The target was a putative acetyltransferase from Celerinatantimonas.

Target sequence: MAVIELIKPEHDAQIEQIVHTVLAEFGASGPGYACADPQLKSLSHFYRPEKMNYWVALNEHNKVLGGAGIGPLTATEGFCELQKMYLLPEGRSLGIGQQLMQTCLAFAQHYYQACYLETLDHMDSAQKLYRRNGFKRISQPLGQTGHSRCNTWYLRSF

Starting binder sequence: DEVELAKKGDMYVLRYRSPRYGEKALFMSEKEYEKLKKMSDEELIEFAEKFFRRREEYRRRNR

This is the structural model for those sequences.
Amino acid sequence: MAVIELIKPEHDAQIEQIVHTVLAEFGASGPGYACADPQLKSLSHFYRPEKMNYWVALNEHNKVLGGAGIGPLTATEGFCELQKMYLLPEGRSLGIGQQLMQTCLAFAQHYYQACYLETLDHMDSAQKLYRRNGFKRISQPLGQTGHSRCNTWYLRSF
Amino acid sequence: DEVELAKKGDMYVLRYRSPRYGEKALFMSEKEYEKLKKMSDEELIEFAEKFFRRREEYRRRNR
């Protein structure tokens, strides 16, 4: 069982650890991956601007099971990026991946014309979730995200 | 207090409305949904209230 809420400062350390754990699980550690982003130290602070939000999934003990966020796509006007969408294994069977996705997209459509994301080609379950939610694979990256090691890109128009 | 247990595609959700906690949604697995589906509305209200009470208690213990 889990609830989905906006990130608070008390969640920052758990989310940072989840990002490192999940990316290490899929072999995506080091420079050029999201785990190298300096904002991971204070994710709640990073997402304070009006057109940005990060949501976390929490169990009854307030353990963070994962999260996802929306921010502007650097160097691409009117587009957002789906950011740091990661779930611990125990969070992957609760339908919260779909709910996090729908929450992010409902927010994004108020401010942006399209949503972009970057991932790795071996993250099969994540890619199925993206396609189910109207994302289509594109042949090259957009914007300037700093995630040079990602090799798979998706875009959904609103 | 009010509750609604619902299935939406592959998502299973208990909606809960409470003066104390406001409007909430609890997401669950199919196995958890099948257990809650057997409960009355009164039992579902008690279940949801206990979930949010545990969250408050845990937060106090870990201050």

All structures and changes in binding described here were computed, and none was measured.

The first variant carried R55P, in the binder's second helix. R55 had formed a salt bridge with target E5 and hydrogen bonds with target N62 and the backbone of E60. The change rendered the binder far less sticky in the prediction than its parent, the best design so far. No reliable bound pose emerged. Proline lacks a backbone NH and tends to disrupt helices, so it probably distorted this stretch.

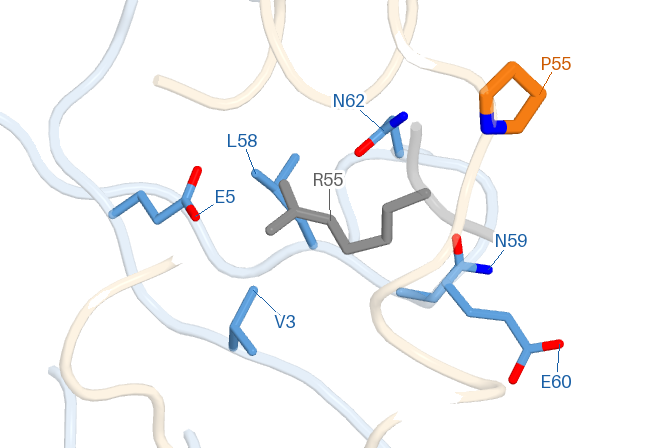
R55P laid onto the parent's pose near target E5, E60 and N62, with the old side chain gray, the new one orange and target residues blue. These views use one predicted model apiece and draw its polar contacts as dashes; the text goes by what most predictions agree on, which may be fewer bonds.

The next variant combined D10E, in a loop, with K24L and A25P, in the third strand. Binder D10 and K24 had formed salt bridges with target R132 and E5, respectively, while A25 grazed target A2 and V3. Together, the changes were a predicted setback for binding. The new glutamate kept the bridge to R132, but leucine could not pair with E5, and binder L36 lost contact with target M1. The missing charge pair or a proline-strained strand may have been responsible.

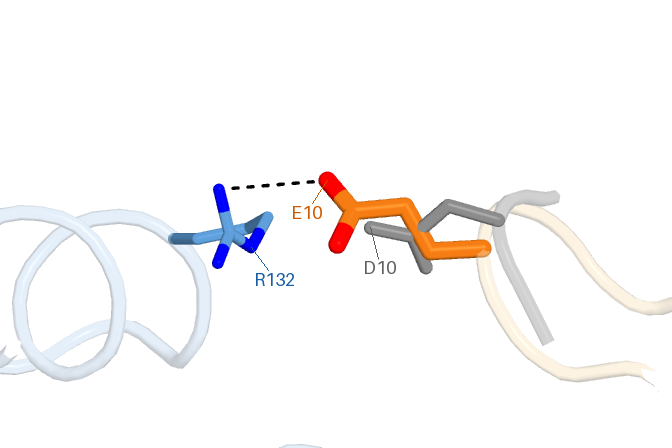
D10E beside target R132.

M28Y altered a binder loop residue that had rested against target M1. The binder bearing it was predicted to underperform the parent by a wide margin. Its placement on the target was uncertain, so no new contacts could be read. A rigid ring may have fitted poorly where flexible methionine had lain.

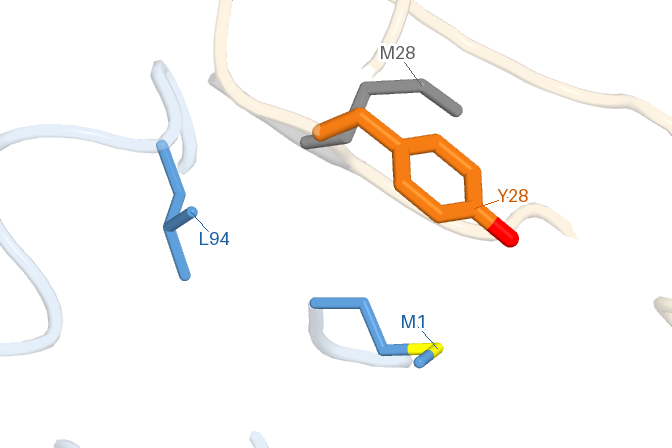
M28Y near target M1 and L94.

S29F and F51D were introduced together. Loop residue S29 had only brushed target S93 and L94, whereas F51, in the second helix, had packed against target M1, V3, N59 and E60. The pair left the modelled binder much less sticky, with no dependable pose. Putting a negative charge beside nonpolar groups and the acidic E60 was a plausible cause, although added bulk at position 29 could also have hurt.

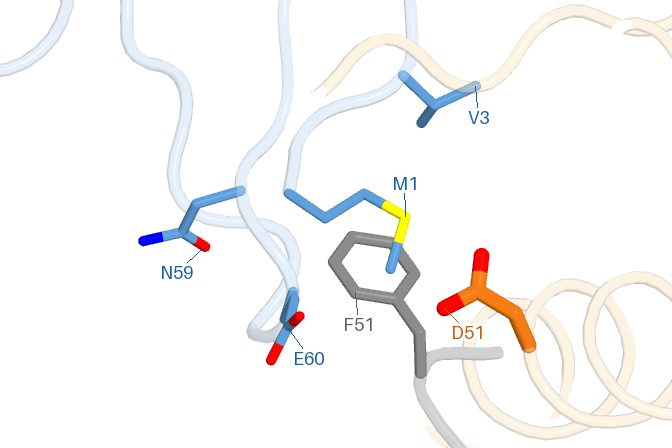
F51D among target M1, V3, N59 and E60.

M28Q returned to the loop methionine that lay against target M1. Introduced into the parent, it was a setback for predicted binding, and again the pose was unresolved. Glutamine is flexible and close to methionine in size, but polar. Taken with the tyrosine result, this suggested that the site favored a side chain both pliable and nonpolar.

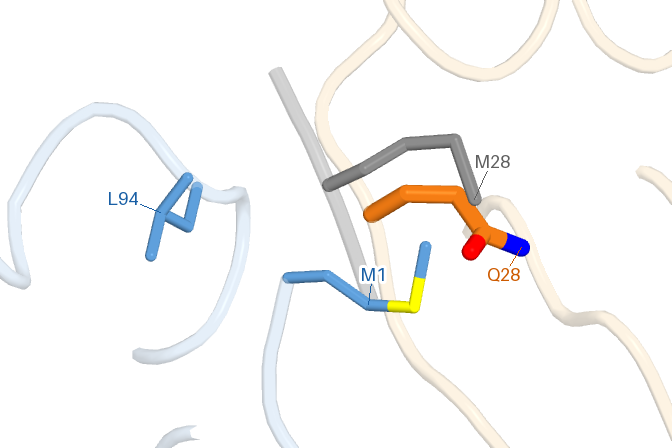
M28Q near target M1 and L94.

F51I and R54L both fell in the second helix. F51 had covered the patch around target M1 and V3, and R54 had formed a salt bridge with target E60. The binder bearing both fell far short of the parent in computed binding and found no convincing pose. Branched isoleucine may not have filled the ring's space, and leucine offered E60 no polar partner, but the effects could not be separated.

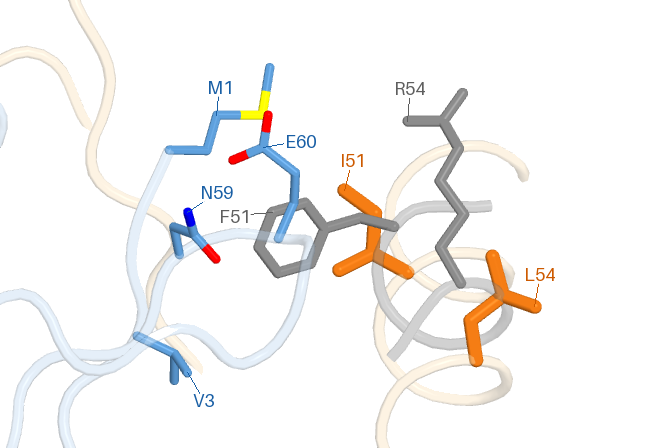
F51I and R54L near target M1, V3, N59 and E60.

Another variant joined D10G, L26Y and E32K. Binder D10 had paired with target R132, L26 in the third strand had packed against target M1, and E32 in the first helix had hydrogen-bonded to the M1 backbone. The set made the binder far less sticky in the model, and no trustworthy pose remained. Crowding and a charge reversal around M1 were possible causes, as was the loss of the acid facing R132.

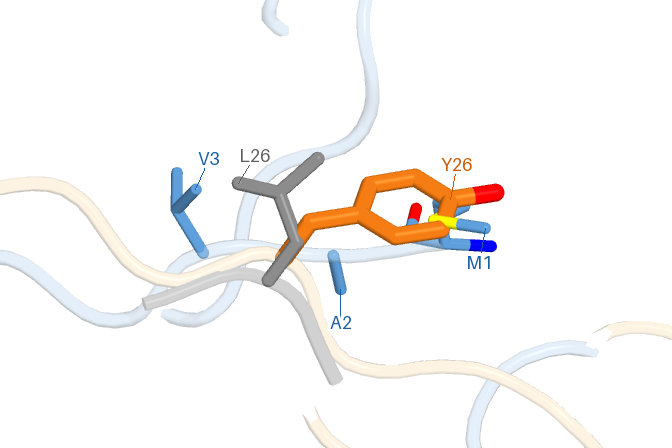
L26Y laid onto the parent's pose beside target M1, A2 and V3.

F47R replaced a phenylalanine in the second helix that had packed against target M1. It was a large improvement for predicted binding, and this variant became the parent. Arginine still lay against M1 and added a salt bridge with target E60. Binder F51 gained contact with target A2, while binder E32 and L36 stopped packing against M1. Arginine probably suited the spot because its hydrocarbon stem could cover methionine while its charged tip reached the acid.

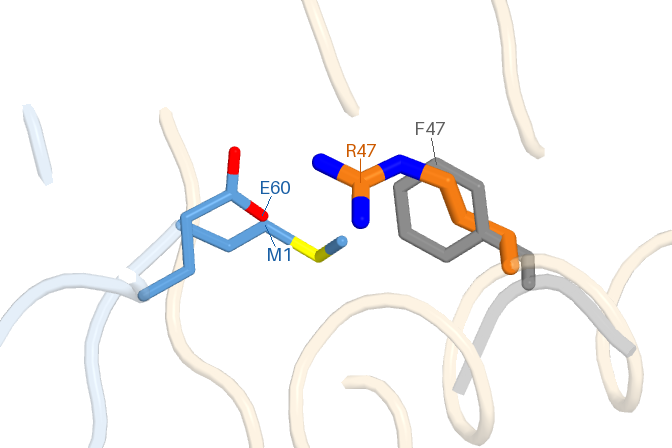
F47R with target M1 and E60.

F27S was then paired with R47H. In the third strand, F27 had made a backbone hydrogen bond with target A2 and packed against target I4, I96 and Q99, while R47 had contacted target M1 and E60. The resulting binder was predicted to underperform the parent. Serine kept the backbone bond and hydrogen-bonded to Q99, but gave up the ring's packing. Histidine retained M1 and lost the bridge to E60. Either loss could have explained the decline.

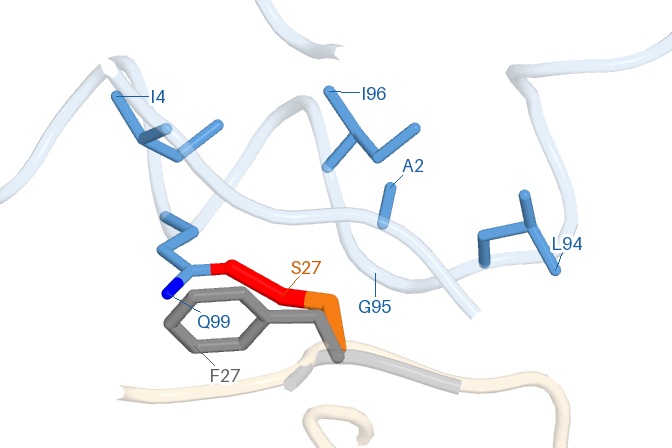
F27S near target A2, I4, I96 and Q99.

F27Y came with Y58A. F27 had lain against target I4, I96 and Q99, and Y58, in the second helix, had packed against and hydrogen-bonded to target H61. These changes rendered the binder stickier in the prediction, and both were carried forward. Tyrosine kept the backbone bond to target A2 and the packing on I4 and Q99, and added a hydrogen bond to Q99. Alanine still touched H61, without the hydrogen bond. A ring with a polar tip may have suited the mixed surface at position 27, though neither change was tested alone.

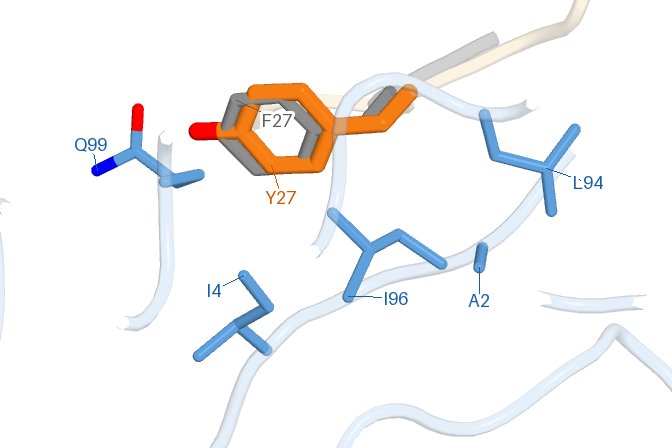
F27Y near target A2, I4, I96 and Q99.

E32D and F51W followed. In this parent, E32 had only grazed target M1, while F51 had packed against target M1, A2, V3, N59 and E60. The combination was a setback for computed binding. Aspartate made no lasting contact with the target. Tryptophan kept the same neighbors as phenylalanine, but binder R47 lost its bridge to E60, perhaps because the larger ring displaced it.

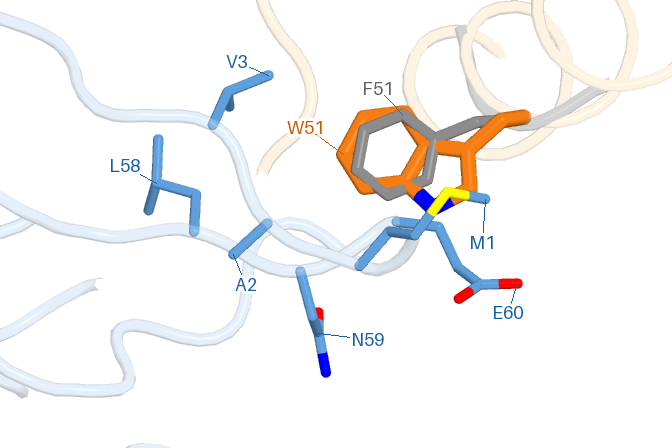
F51W among target M1, A2, V3, N59 and E60.

Y12R, in the second strand, was combined with R54N and R55L. Y12 had made no stable target contact, R54 had paired with target E60, and R55 had engaged target E5, E60 and N62. The binder bearing these changes outperformed the parent in predicted binding and replaced it. R12 hydrogen-bonded to the backbone of target S93, and N54 to E60. L55 preserved the backbone bond with E60 and packed against E60 and N62. Binder R59 took over the bridge to E5, and binder E32 packed against target M1 again. The arginine at 55 thus appeared replaceable when a neighbor supplied the charge, but no single change could be credited.

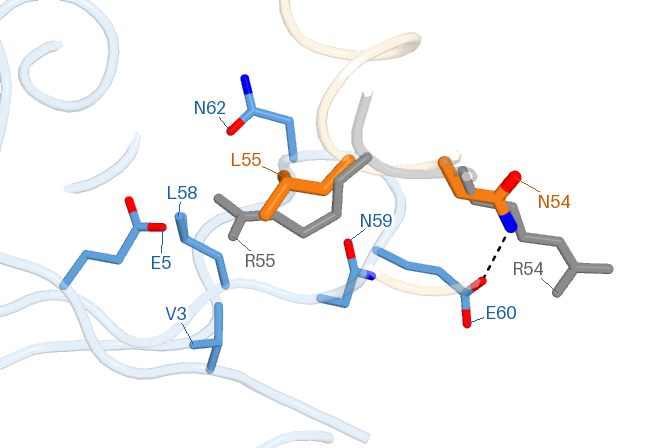
R55L and R54N near target E5, E60 and N62.

S29E, E32Q and R59M were applied to that parent. S29 had lightly touched target S93 and L94, and E32 had hydrogen-bonded to the backbone of target M1. R59, in the second helix, had bridged to target E5 and E10 and packed against N62, close to the like-charged K8. The changes made the modelled binder far less sticky, with no credible pose. Leaving the target's acids without a positive partner was one likely cost, although the other changes may have contributed.

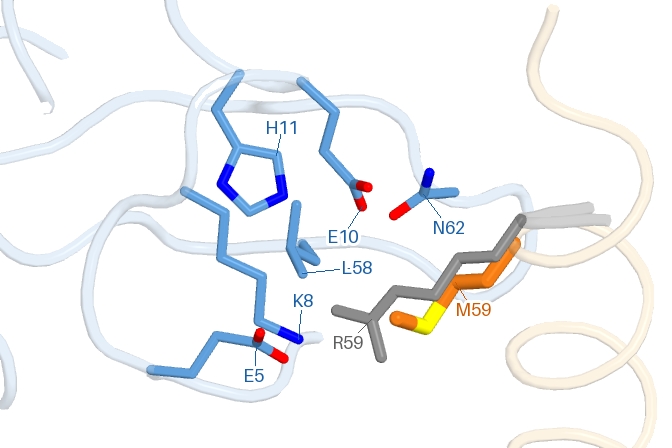
R59M near target E5, K8, E10 and N62.

L26I and F51H altered binder residues that had both packed against target M1, with F51 also reaching A2, V3, N59 and E60. Introduced together, they were a predicted setback. Isoleucine still touched M1, but histidine held only M1 and E60, and binder M28 lost contact with M1. The smaller, more polar ring probably covered this patch less well, though isoleucine may also have shifted the packing.

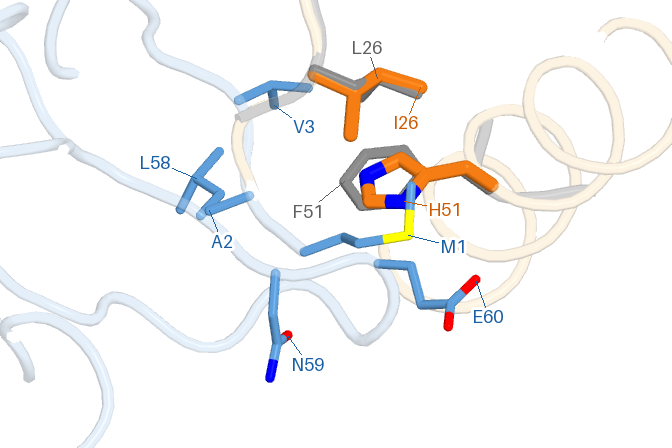
F51H and L26I near target M1, A2, V3, N59 and E60.

R47K and F51M changed neighbors along the second helix. R47 had contacted target M1 and bridged to E60, and F51 had spanned target M1, A2, V3, N59 and E60. The binder bearing them was predicted to underperform the parent severely. Lysine stayed on M1 but formed no bridge despite its charge, and methionine lost V3 and N59. Arginine's longer reach and phenylalanine's flat ring may both have mattered.

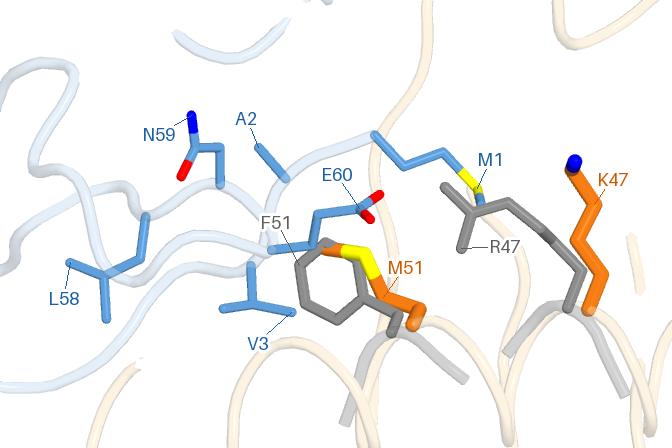
F51M and R47K near target M1, V3, N59 and E60.

R59K altered the binder arginine that had paired with target E5 and E10. It left the binder about as sticky as before in the prediction, and the parent was kept. Lysine retained the E5 bridge and the packing against target N62, remained near target K8, and lost E10. The E10 bridge therefore seemed to add little.

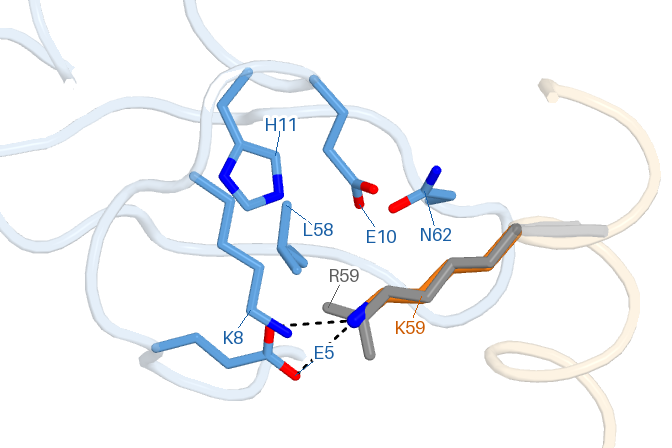
R59K near target E5, K8, E10 and N62.

The best design overall carried Y12R, F27Y, F47R, R54N, R55L and Y58A. It had a confidently modelled interface and was predicted to bind far better than the starting binder.

Final binder sequence: DEVELAKKGDMRVLRYRSPRYGEKALYMSEKEYEKLKKMSDEELIERAEKFFRNLEEARRRNR

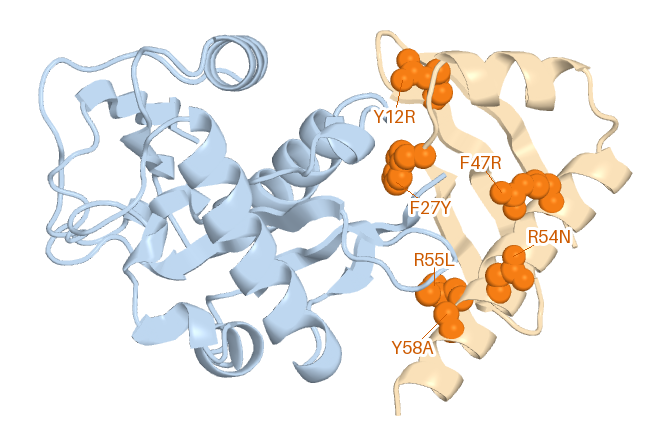
The final complex, with the target pale blue, the binder pale orange and the side chains that differ from the start as orange spheres.

The predictions favored a binder that wrapped the target's N-terminus and met the nearby acids with positive charges. Around target M1 and V3, they favored nonpolar L26, M28 and F51 on the binder, with E32 bonding to the M1 backbone. Position 27 suited an aromatic ring against target I4, I96 and Q99, with tyrosine adding a hydrogen bond and the backbone pairing with target A2. The clearest single gain was arginine at 47, which reached both target M1 and E60. Arginine or lysine served at 59, facing target E5, while R12, N54 and L55 were supported only as a group.

The predictions argued against proline at 55 and against tyrosine or glutamine at 28. Every variant that replaced F51, E32 or R47 also lost predicted binding, though always alongside other changes, so those positions were best left alone on less direct evidence.